The target is a putative MxaD protein from Methylovorus: MKSWIAALLLALPLAAWAHGPTPQKAEETVEINAAPAAVWAKIKDFGAIASWQPALEKVAAEGGNGNGAKRTLTFKSGGVLEEELDDYSDAEMRYAYRMGRDMDIKALPVSSLNGRLEVTAGKDGKTVVTWKARFYRAFTGNEPPAGQDDATAVEGVTAYFRQGLDNLKQLVESGK

The starting antibody Fv, with its heavy chain (HC) and light chain (LC) each numbered sequentially: VH: QVQLQQSGAELVRPGTSVKISCKASGYTKSVIDTGWVKQRPGHGLEWIGDINIRIGVTNYNEKFKGKATLTADTSSSTAYMQLSSLTSEDSAVYFCATDGFFIKYWGQGTTLTVSS VL: DIQMTQSSSSFSVSLGDRTTITCKASEDVGKDLAWFQQKPGNAPRLLISGASKLKTGVPSRFSGSGSGKDYTLSITSLQTEDVATYYCQQDYKYPDTFGGGTKLEIK

Predicted complex (target, then binder):
Amino acid sequence: MKSWIAALLLALPLAAWAHGPTPQKAEETVEINAAPAAVWAKIKDFGAIASWQPALEKVAAEGGNGNGAKRTLTFKSGGVLEEELDDYSDAEMRYAYRMGRDMDIKALPVSSLNGRLEVTAGKDGKTVVTWKARFYRAFTGNEPPAGQDDATAVEGVTAYFRQGLDNLKQLVESGK
Amino acid sequence: QVQLQQSGAELVRPGTSVKISCKASGYTKSVIDTGWVKQRPGHGLEWIGDINIRIGVTNYNEKFKGKATLTADTSSSTAYMQLSSLTSEDSAVYFCATDGFFIKYWGQGTTLTVSS
Amino acid sequence: DIQMTQSSSSFSVSLGDRTTITCKASEDVGKDLAWFQQKPGNAPRLLISGASKLKTGVPSRFSGSGSGKDYTLSITSLQTEDVATYYCQQDYKYPDTFGGGTKLEIK
Repeated sequence: MKSWIAALLLALPLAAWAHGPTPQKAEETVEINAAPAAVWAKIKDFGAIASWQPALEKVAAEGGNGNGAKRTLTFKSGGVLEEELDDYSDAEMRYAYRMGRDMDIKALPVSSLNGRLEVTAGKDGKTVVTWKARFYRAFTGNEPPAGQDDATAVEGVTAYFRQGLDNLKQLVESGK
Repeated sequence: QVQLQQSGAELVRPGTSVKISCKASGYTKSVIDTGWVKQRPGHGLEWIGDINIRIGVTNYNEKFKGKATLTADTSSSTAYMQLSSLTSEDSAVYFCATDGFFIKYWGQGTTLTVSS
Repeated sequence: DIQMTQSSSSFSVSLGDRTTITCKASEDVGKDLAWFQQKPGNAPRLLISGASKLKTGVPSRFSGSGSGKDYTLSITSLQTEDVATYYCQQDYKYPDTFGGGTKLEIK
């Protein structure tokens, strides 16, 4: 390769690399052939997420469904994350939570995450479950390594949500 | 709930600096990101930058790099914006805002007047 | 950055009328669009998120619609308290950019 081409490659735009992580988002949905109350019953317990999220090996929780309740997620991958409940509404079939301060890239490749899970009525007596988050990549410096960049964060959160929502659909629709 | 209280109006001379504060109260554990917005008549709302108050990570609109510096004090739940080398074009109302629960809370605004 | 254009800077409207405000994005924003109301001396207030999701406490005479690049805010039966400036904002791709605003005035 000519030296001029190498110099041009080295001069590629610093703006793409010259700043810390930007906020990212993910949103996944599923339609479930069951009434909203039946779906909400499966997911409403903040501390029982391992009963429907197959990425998790176990969950330890305290505080029930109150603000400030905590859940410690042990992932089948071996990662561990703590999450704290920030807003809970049984009547509106939703809750919002945030990740604790200690990231673990074996769990999720993020340094900060706020999430929300919501059940709404769909068409013909069906239910829509929406799981969304706003988050930052794991590497907080300007030049993230592979596996800790924005794309990996979006991919990891999206896959985590998709796994949970698809399994939830299967569990509820099988009557179990 | 969360409330954002900004520091009061400032009247300053060109070439100086000013530091505007944004203090969160209420359920402050939910405040993760604080953003800053400039509003001038005829220019609408301009996003200046944001800071993740928990971990101190900042991002700036390119227009405001070198003009604005964002910091935070997590122990007091307070975000700060310093504006440097002030000119008359910096005269505006500045807002802080947060979206921690996917709910946007706004401060009341801080009017900055740069006058010779 | 995604540019948000509100083509009209102001409208003069009569009380009780139906009014629409438009917002055009420079690229598809996937319905990741919010509408804010701002009255003089106040901070902006979120009315609508996700293009069409009305926030709690916002009167039902407000509605939002649109997809792709083209979005509208509708106000039916305009009231005196609806006199304000209205902004759209996309949150599809960082940084989250605002439209230039549309001011409603009473005839």

All structures and binding changes here are computed predictions rather than measurements.

Would histidine in place of HC Tyr27, arginine in place of HC Ser30 and aspartate in place of HC Asn59 make binding worse or better? Tyr27, in CDR-H1, hydrogen-bonds to target Asp86, which Ser30 grazes, while Asn59, in CDR-H2, bonds to the backbone of target Pro21. Worse, the prediction says. HC Arg30 gains a salt bridge to target Asp87, but both hydrogen bonds disappear, probably outweighing it.

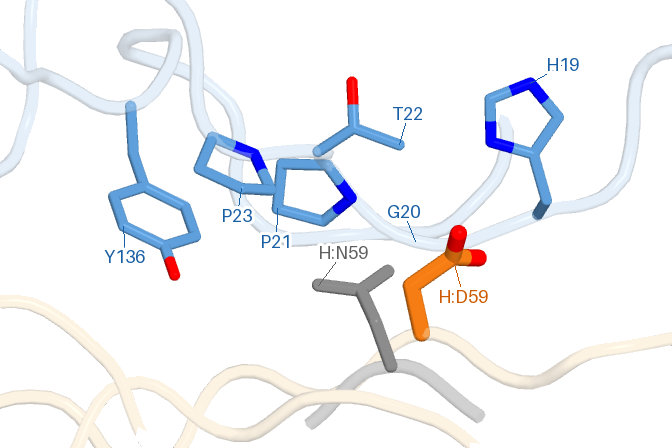
Aspartate in place of HC Asn59 near target Pro21 and Thr22, with the old side chain gray, the new one orange and target residues blue. These views use one predicted model apiece and draw its polar contacts as dashes; only those that persist from model to model count as bonds in the text.

What is expected of tyrosine in place of HC Lys29, alanine in place of HC Phe101 and asparagine in place of LC Tyr92? Lys29 forms a salt bridge with target Glu84, while the other two only brush the target. Binding is likely comparable to the current lead, still the starting design. HC Tyr29 rests against target Asp86 and Arg98, perhaps offsetting lost polar contacts.

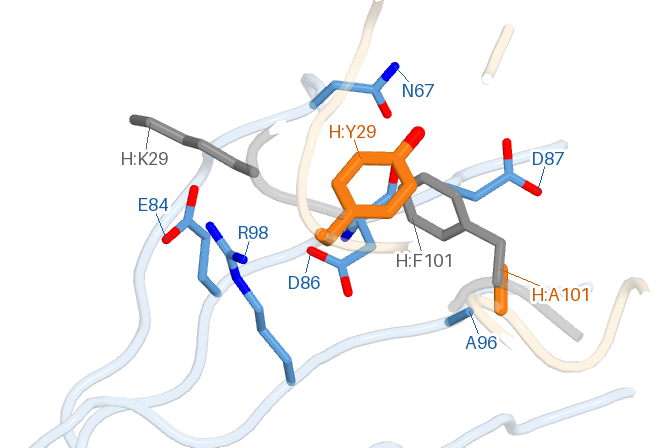
Alanine in place of HC Phe101 and tyrosine in place of HC Lys29, near target Asp86, Ala96 and Arg98.

Do asparagine in place of HC Ser30, glycine in place of HC Asp99 and arginine in place of LC Tyr94 improve the fit? Ser30 makes little contact, Asp99 in CDR-H3 pairs with target Arg134, and Tyr94 in CDR-L3 lies against the target's Thr22–Pro23 loop. No, predicted binding worsens greatly. HC Gly99 loses contact and LC Arg94 only skims the loop. LC Asp91 picks up target Arg134, apparently too little compensation.

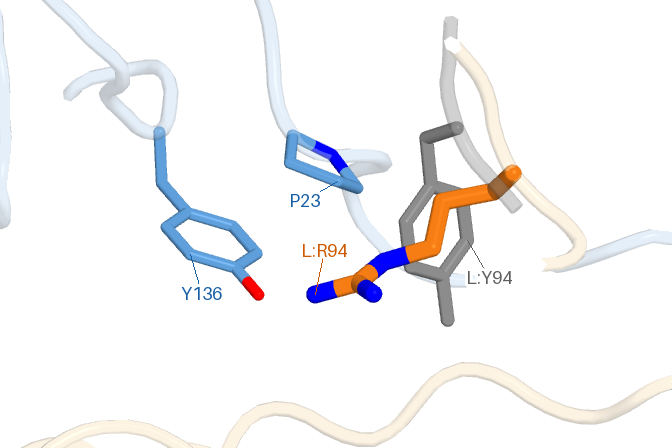
Arginine in place of LC Tyr94 near target Pro23 and Tyr136, with the earlier binder superimposed.

Is a variant with aspartate in place of HC Ser30, phenylalanine in place of LC Tyr92 and valine in place of LC Tyr94 a weaker or stronger partner? Of these, only Tyr94 sits firmly against the target. Much weaker, by prediction. LC Val94 still meets target Thr22 and Pro23, so the contacts hardly explain the drop, though HC Asp30 adds negative charge where serine lay near target Asp86.

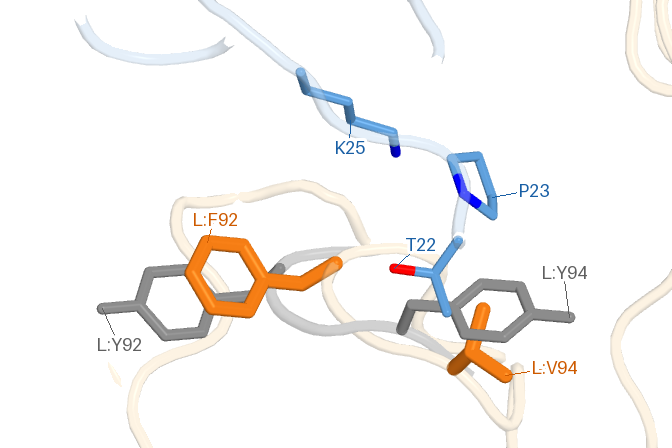
Valine in place of LC Tyr94 and phenylalanine in place of LC Tyr92, near target Thr22, Pro23 and Lys25.

Does glutamine in place of LC Tyr94, alone, reduce binding? Tyrosine covers target Thr22 and Pro23. Yes, it reduces modelled binding. Glutamine only brushes both, suggesting that a flexible polar chain substitutes poorly for a broad ring against proline.

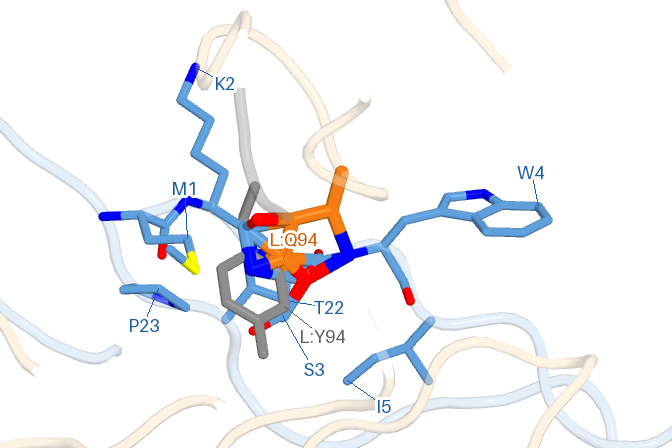
Glutamine in place of LC Tyr94, near target Thr22 and Pro23.

Would ordering histidine in place of HC Tyr27, tyrosine in place of HC Ser30 and leucine in place of HC Asp33 give a better binder? Tyr27 bonds to target Asp86, Ser30 grazes it, and Asp33 bonds to target Tyr136. No, a worse one is predicted. HC Tyr30 reaches target Asp86 and the Gly68 backbone, but both original hydrogen bonds vanish, a plausible cost.

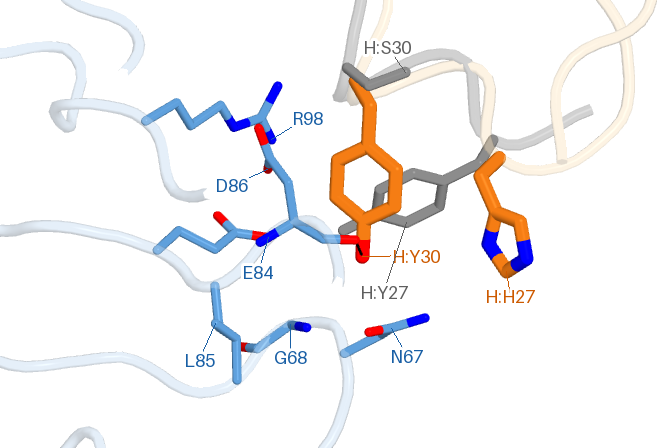
Tyrosine in place of HC Ser30 and histidine in place of HC Tyr27, near target Asn67, Gly68 and Asp86.

Would leucine in place of LC Tyr94, the residue against target Thr22 and Pro23, make binding worse or better? Far worse, as computed. Leucine keeps only Pro23, and HC Asn59 loses its bond to target Pro21. Hydrophobicity alone seems insufficient, and tyrosine may help position the whole loop.

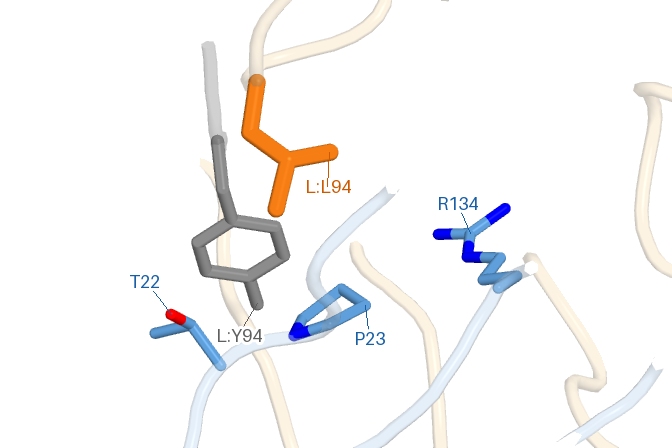
Leucine in place of LC Tyr94, near target Thr22, Pro23 and Arg134.

What should follow from tyrosine in place of HC Asn52, proline in place of HC Val57 and phenylalanine in place of LC Tyr94? Asn52 contacts target Tyr136, Val57 meets target Pro21 and Thr140, and Tyr94 covers the Thr22–Pro23 loop. Binding is expected to be severely impaired. The antibody shifts, HC Pro57 loses contact and LC Phe94 keeps only target Pro23. Extra bulk or a stiffened backbone could be distorting CDR-H2.

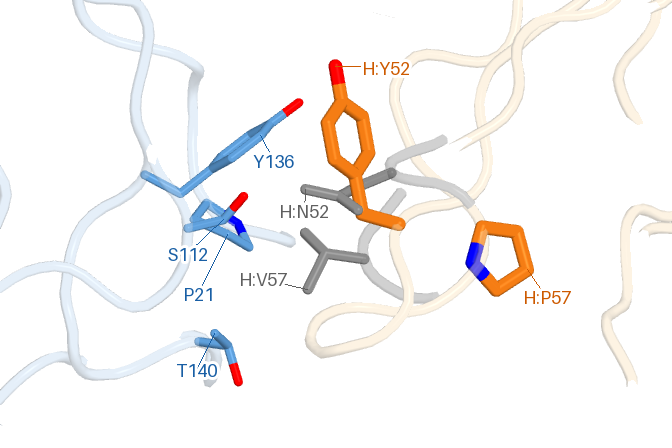
Tyrosine in place of HC Asn52 and proline in place of HC Val57, near target Pro21, Tyr136 and Thr140.

Do asparagine in place of HC Ser30, histidine in place of HC Asn59 and glutamate in place of LC Tyr92 improve complementarity? Asn59 bonds to target Pro21, and the others make glancing contact. No, predicted binding falls sharply. HC His59 touches target Thr22 but, like aspartate earlier, misses the backbone bond, which may need asparagine's amide. HC Tyr27 also loses its hydrogen bond, so the cause may be shared.

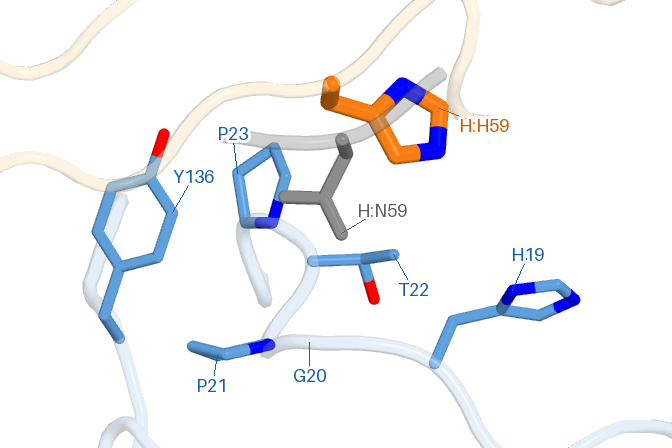
Histidine in place of HC Asn59, near target Pro21, Thr22 and Pro23.

Does serine in place of LC Tyr94 make a weaker or stronger partner? It trades the ring on target Thr22 and Pro23 for a small hydroxyl-bearing side chain. Weaker, it appears from the prediction. Serine just grazes Thr22, presumably too short to cover the loop, and new CDR-H1 contacts do not rescue it.

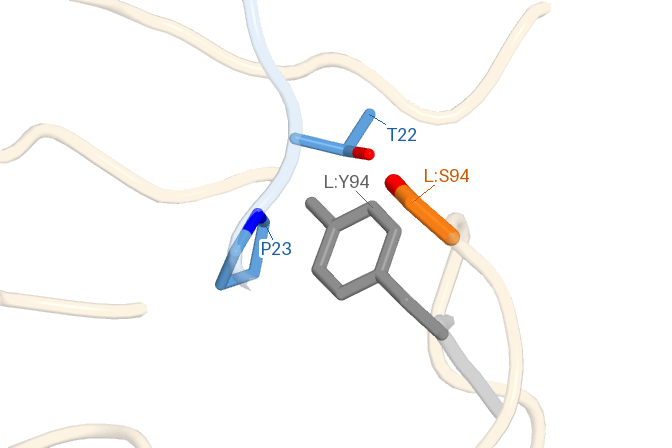
Serine in place of LC Tyr94, near target Thr22 and Pro23.

Does phenylalanine in place of HC Ile32 reduce binding? This CDR-H1 isoleucine lightly touches Arg98, Ser112 and Asn114 on the target's strands. No, it increases predicted binding, and the variant becomes the current lead. The ring lies against target Ser112, Asn114, Arg134, Phe135 and Tyr136, apparently filling space that isoleucine left open. HC Ser30 and HC Arg54 also gain hydrogen bonds to target Asn114.

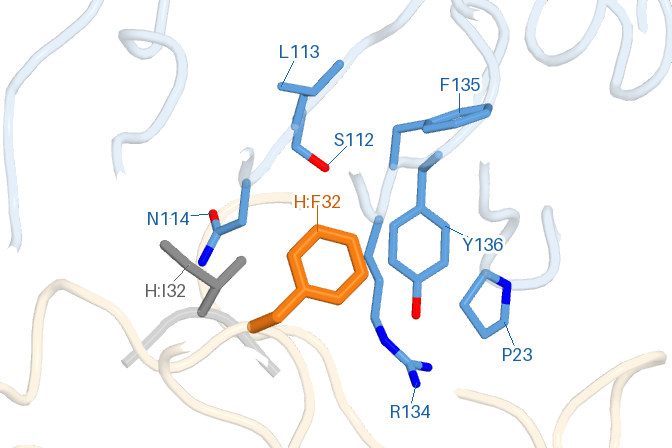
Phenylalanine in place of HC Ile32, near target Ser112, Asn114, Arg134, Phe135 and Tyr136.

Would tryptophan in place of HC Phe32, tryptophan in place of HC Phe101 and leucine in place of HC Phe102 be a better order? In the current lead, Phe32 spans the strands, Phe101 meets target Asp86, Asp87 and Ala96, and Phe102 covers target Asn114–Arg116 and Lys132–Arg134. No, it is modelled as worse. The antibody shifts, both tryptophans settle on different patches, and HC Leu102 only grazes target Arg116. The larger rings may not fit the original seating.

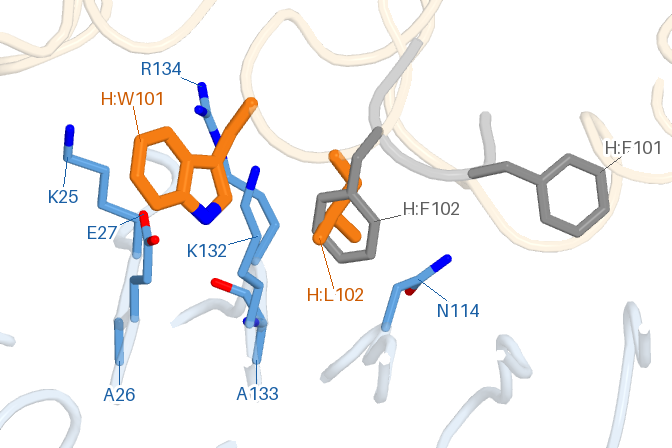
Leucine in place of HC Phe102 and tryptophan in place of HC Phe101, near target Lys25, Lys132 and Arg134.

Would leucine in place of HC Arg54, glutamine in place of HC Ile55 and glutamine in place of HC Phe102 make binding worse or better? Arg54 bonds to target Asn114 but sits near the like charge of target Arg98, Ile55 contacts target Ser111 and Tyr136, and Phe102 bridges two strands. Far worse, by prediction. HC Leu54 loses the bond, HC Gln55 moves to target Thr140, and HC Gln102 has no lasting contact. The lost packing probably outweighs any relief from repulsion.

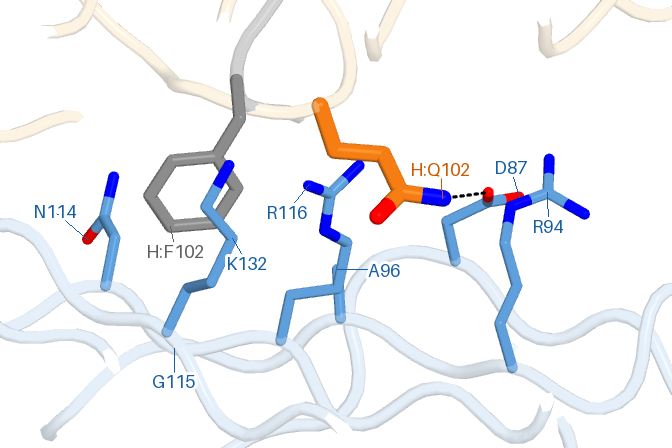
Glutamine in place of HC Phe102, near target Asn114, Arg116 and Lys132.

What is expected of proline in place of HC Ser30, arginine in place of LC Tyr92 and phenylalanine in place of LC Tyr94? Ser30 now contacts target Asp86 and Asn114, Tyr92 brushes target Lys25, and Tyr94 covers the Thr22–Pro23 loop. Binding is likely impaired relative to the current lead. LC Phe94 keeps the loop contacts, but HC Pro30 bonds to target Arg98 instead, and HC Phe32 leaves target Arg134 and Phe135. Proline may be reshaping CDR-H1, though this trial cannot isolate that.

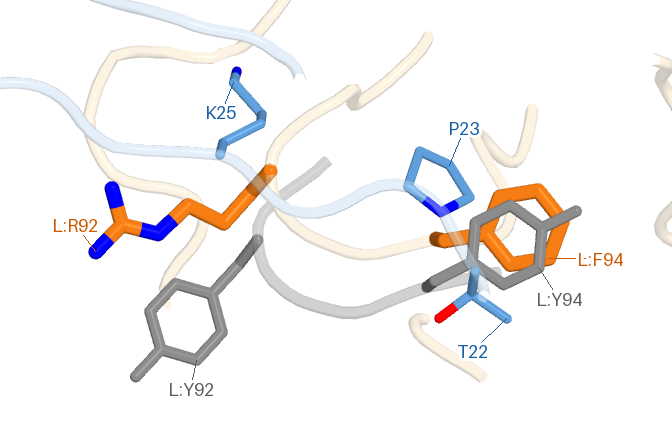
Phenylalanine in place of LC Tyr94 and arginine in place of LC Tyr92, near target Thr22, Pro23 and Lys25.

Do arginine in place of HC Asp33, glutamate in place of HC Asp99 and leucine in place of HC Phe101 improve the fit? Asp33 bonds to target Tyr136, Asp99 pairs with target Arg134, and Phe101 meets target Asp86, Asp87 and Ala96. Yes, predicted binding improves, and all three edits enter the current lead. HC Glu99 keeps the salt bridge, HC Leu101 touches target Asp87, and HC Arg33 joins HC Phe32 against target Pro23. Added packing may outweigh the new arginine's closeness to target Arg134, but no edit can be credited alone.

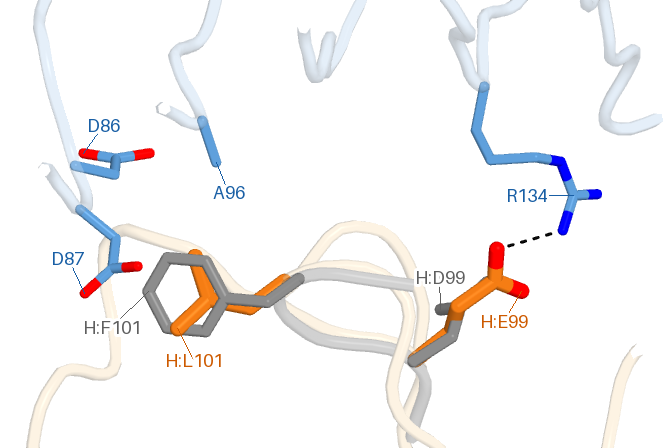
Leucine in place of HC Phe101 and glutamate in place of HC Asp99, near target Asp86, Asp87 and Arg134.

Do serine in place of HC Lys29, alanine in place of HC Ser30 and valine in place of HC Gly100 make a weaker or stronger partner? Lys29 pairs with target Glu84 but crowds the positive target Arg98, Ser30 contacts target Asp86 and Asn114, and Gly100 has no stable contact. Stronger, the prediction indicates, so all three are kept. HC Ser29 sheds both the salt bridge and the repulsion, possibly a favorable trade. Backbone bonds to target Arg98 and Asn114 persist, and HC Tyr27 switches to target Asp87. HC Val100 stays off the target, so any contribution is presumably indirect.

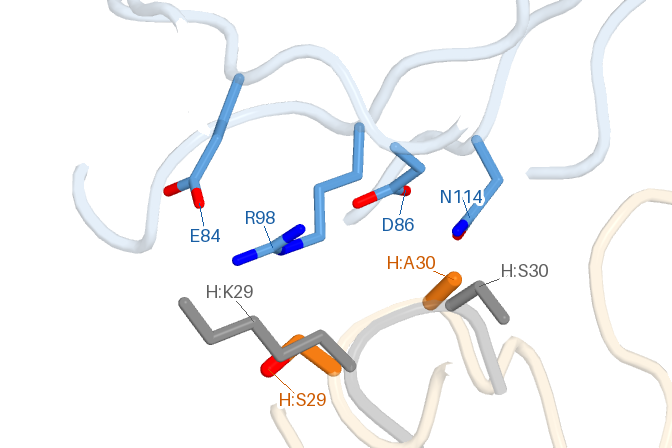
Serine in place of HC Lys29 and alanine in place of HC Ser30, near target Glu84, Asp86, Arg98 and Asn114.

This design is the best overall, predicted to bind far better than the start: VH: QVQLQQSGAELVRPGTSVKISCKASGYTSAVFRTGWVKQRPGHGLEWIGDINIRIGVTNYNEKFKGKATLTADTSSSTAYMQLSSLTSEDSAVYFCATEVLFIKYWGQGTTLTVSS VL: DIQMTQSSSSFSVSLGDRTTITCKASEDVGKDLAWFQQKPGNAPRLLISGASKLKTGVPSRFSGSGSGKDYTLSITSLQTEDVATYYCQQDYKYPDTFGGGTKLEIK

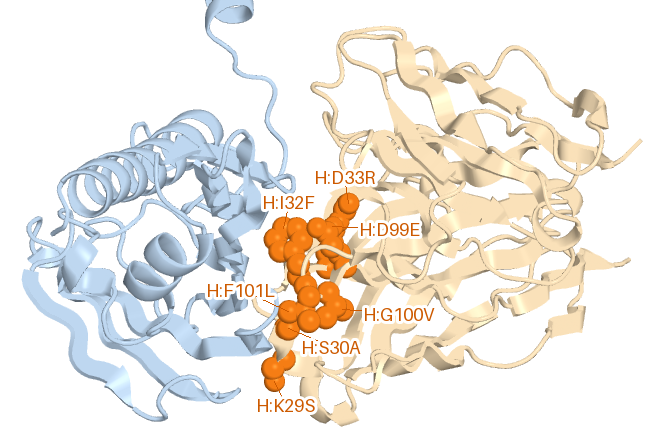
The final complex, with the target pale blue, the binder pale orange and the changed side chains as orange spheres.

The predictions favor aromatic cover on this target's strands and its Pro21–Pro23 loop. The clearest evidence, from single edits, supports phenylalanine at HC 32, against target Asn114 and Arg134–Tyr136, and tyrosine at LC 94, where glutamine, leucine and serine all fall short. Combined edits point to phenylalanine at HC 102 and compact hydrophobic residues at HC 55 and 57.

Around that packing, the favored design uses tyrosine at HC 27 for target Asp87, asparagine at HC 59 for the target Pro21 backbone, an acid at HC 99 for target Arg134, and LC Asp32 and LC Asp91, both untested, for target Lys25. Small residues at HC 29 and 30 suffice, since their hydrogen bonds involve backbone. It seems wise to avoid trading these rings and polar anchors away, as well as prolines at HC 30 or 57 and tryptophans at HC 32 and 101, though those were tried only in combination. A new salt bridge is no guarantee of better predicted binding when established contacts are lost with it.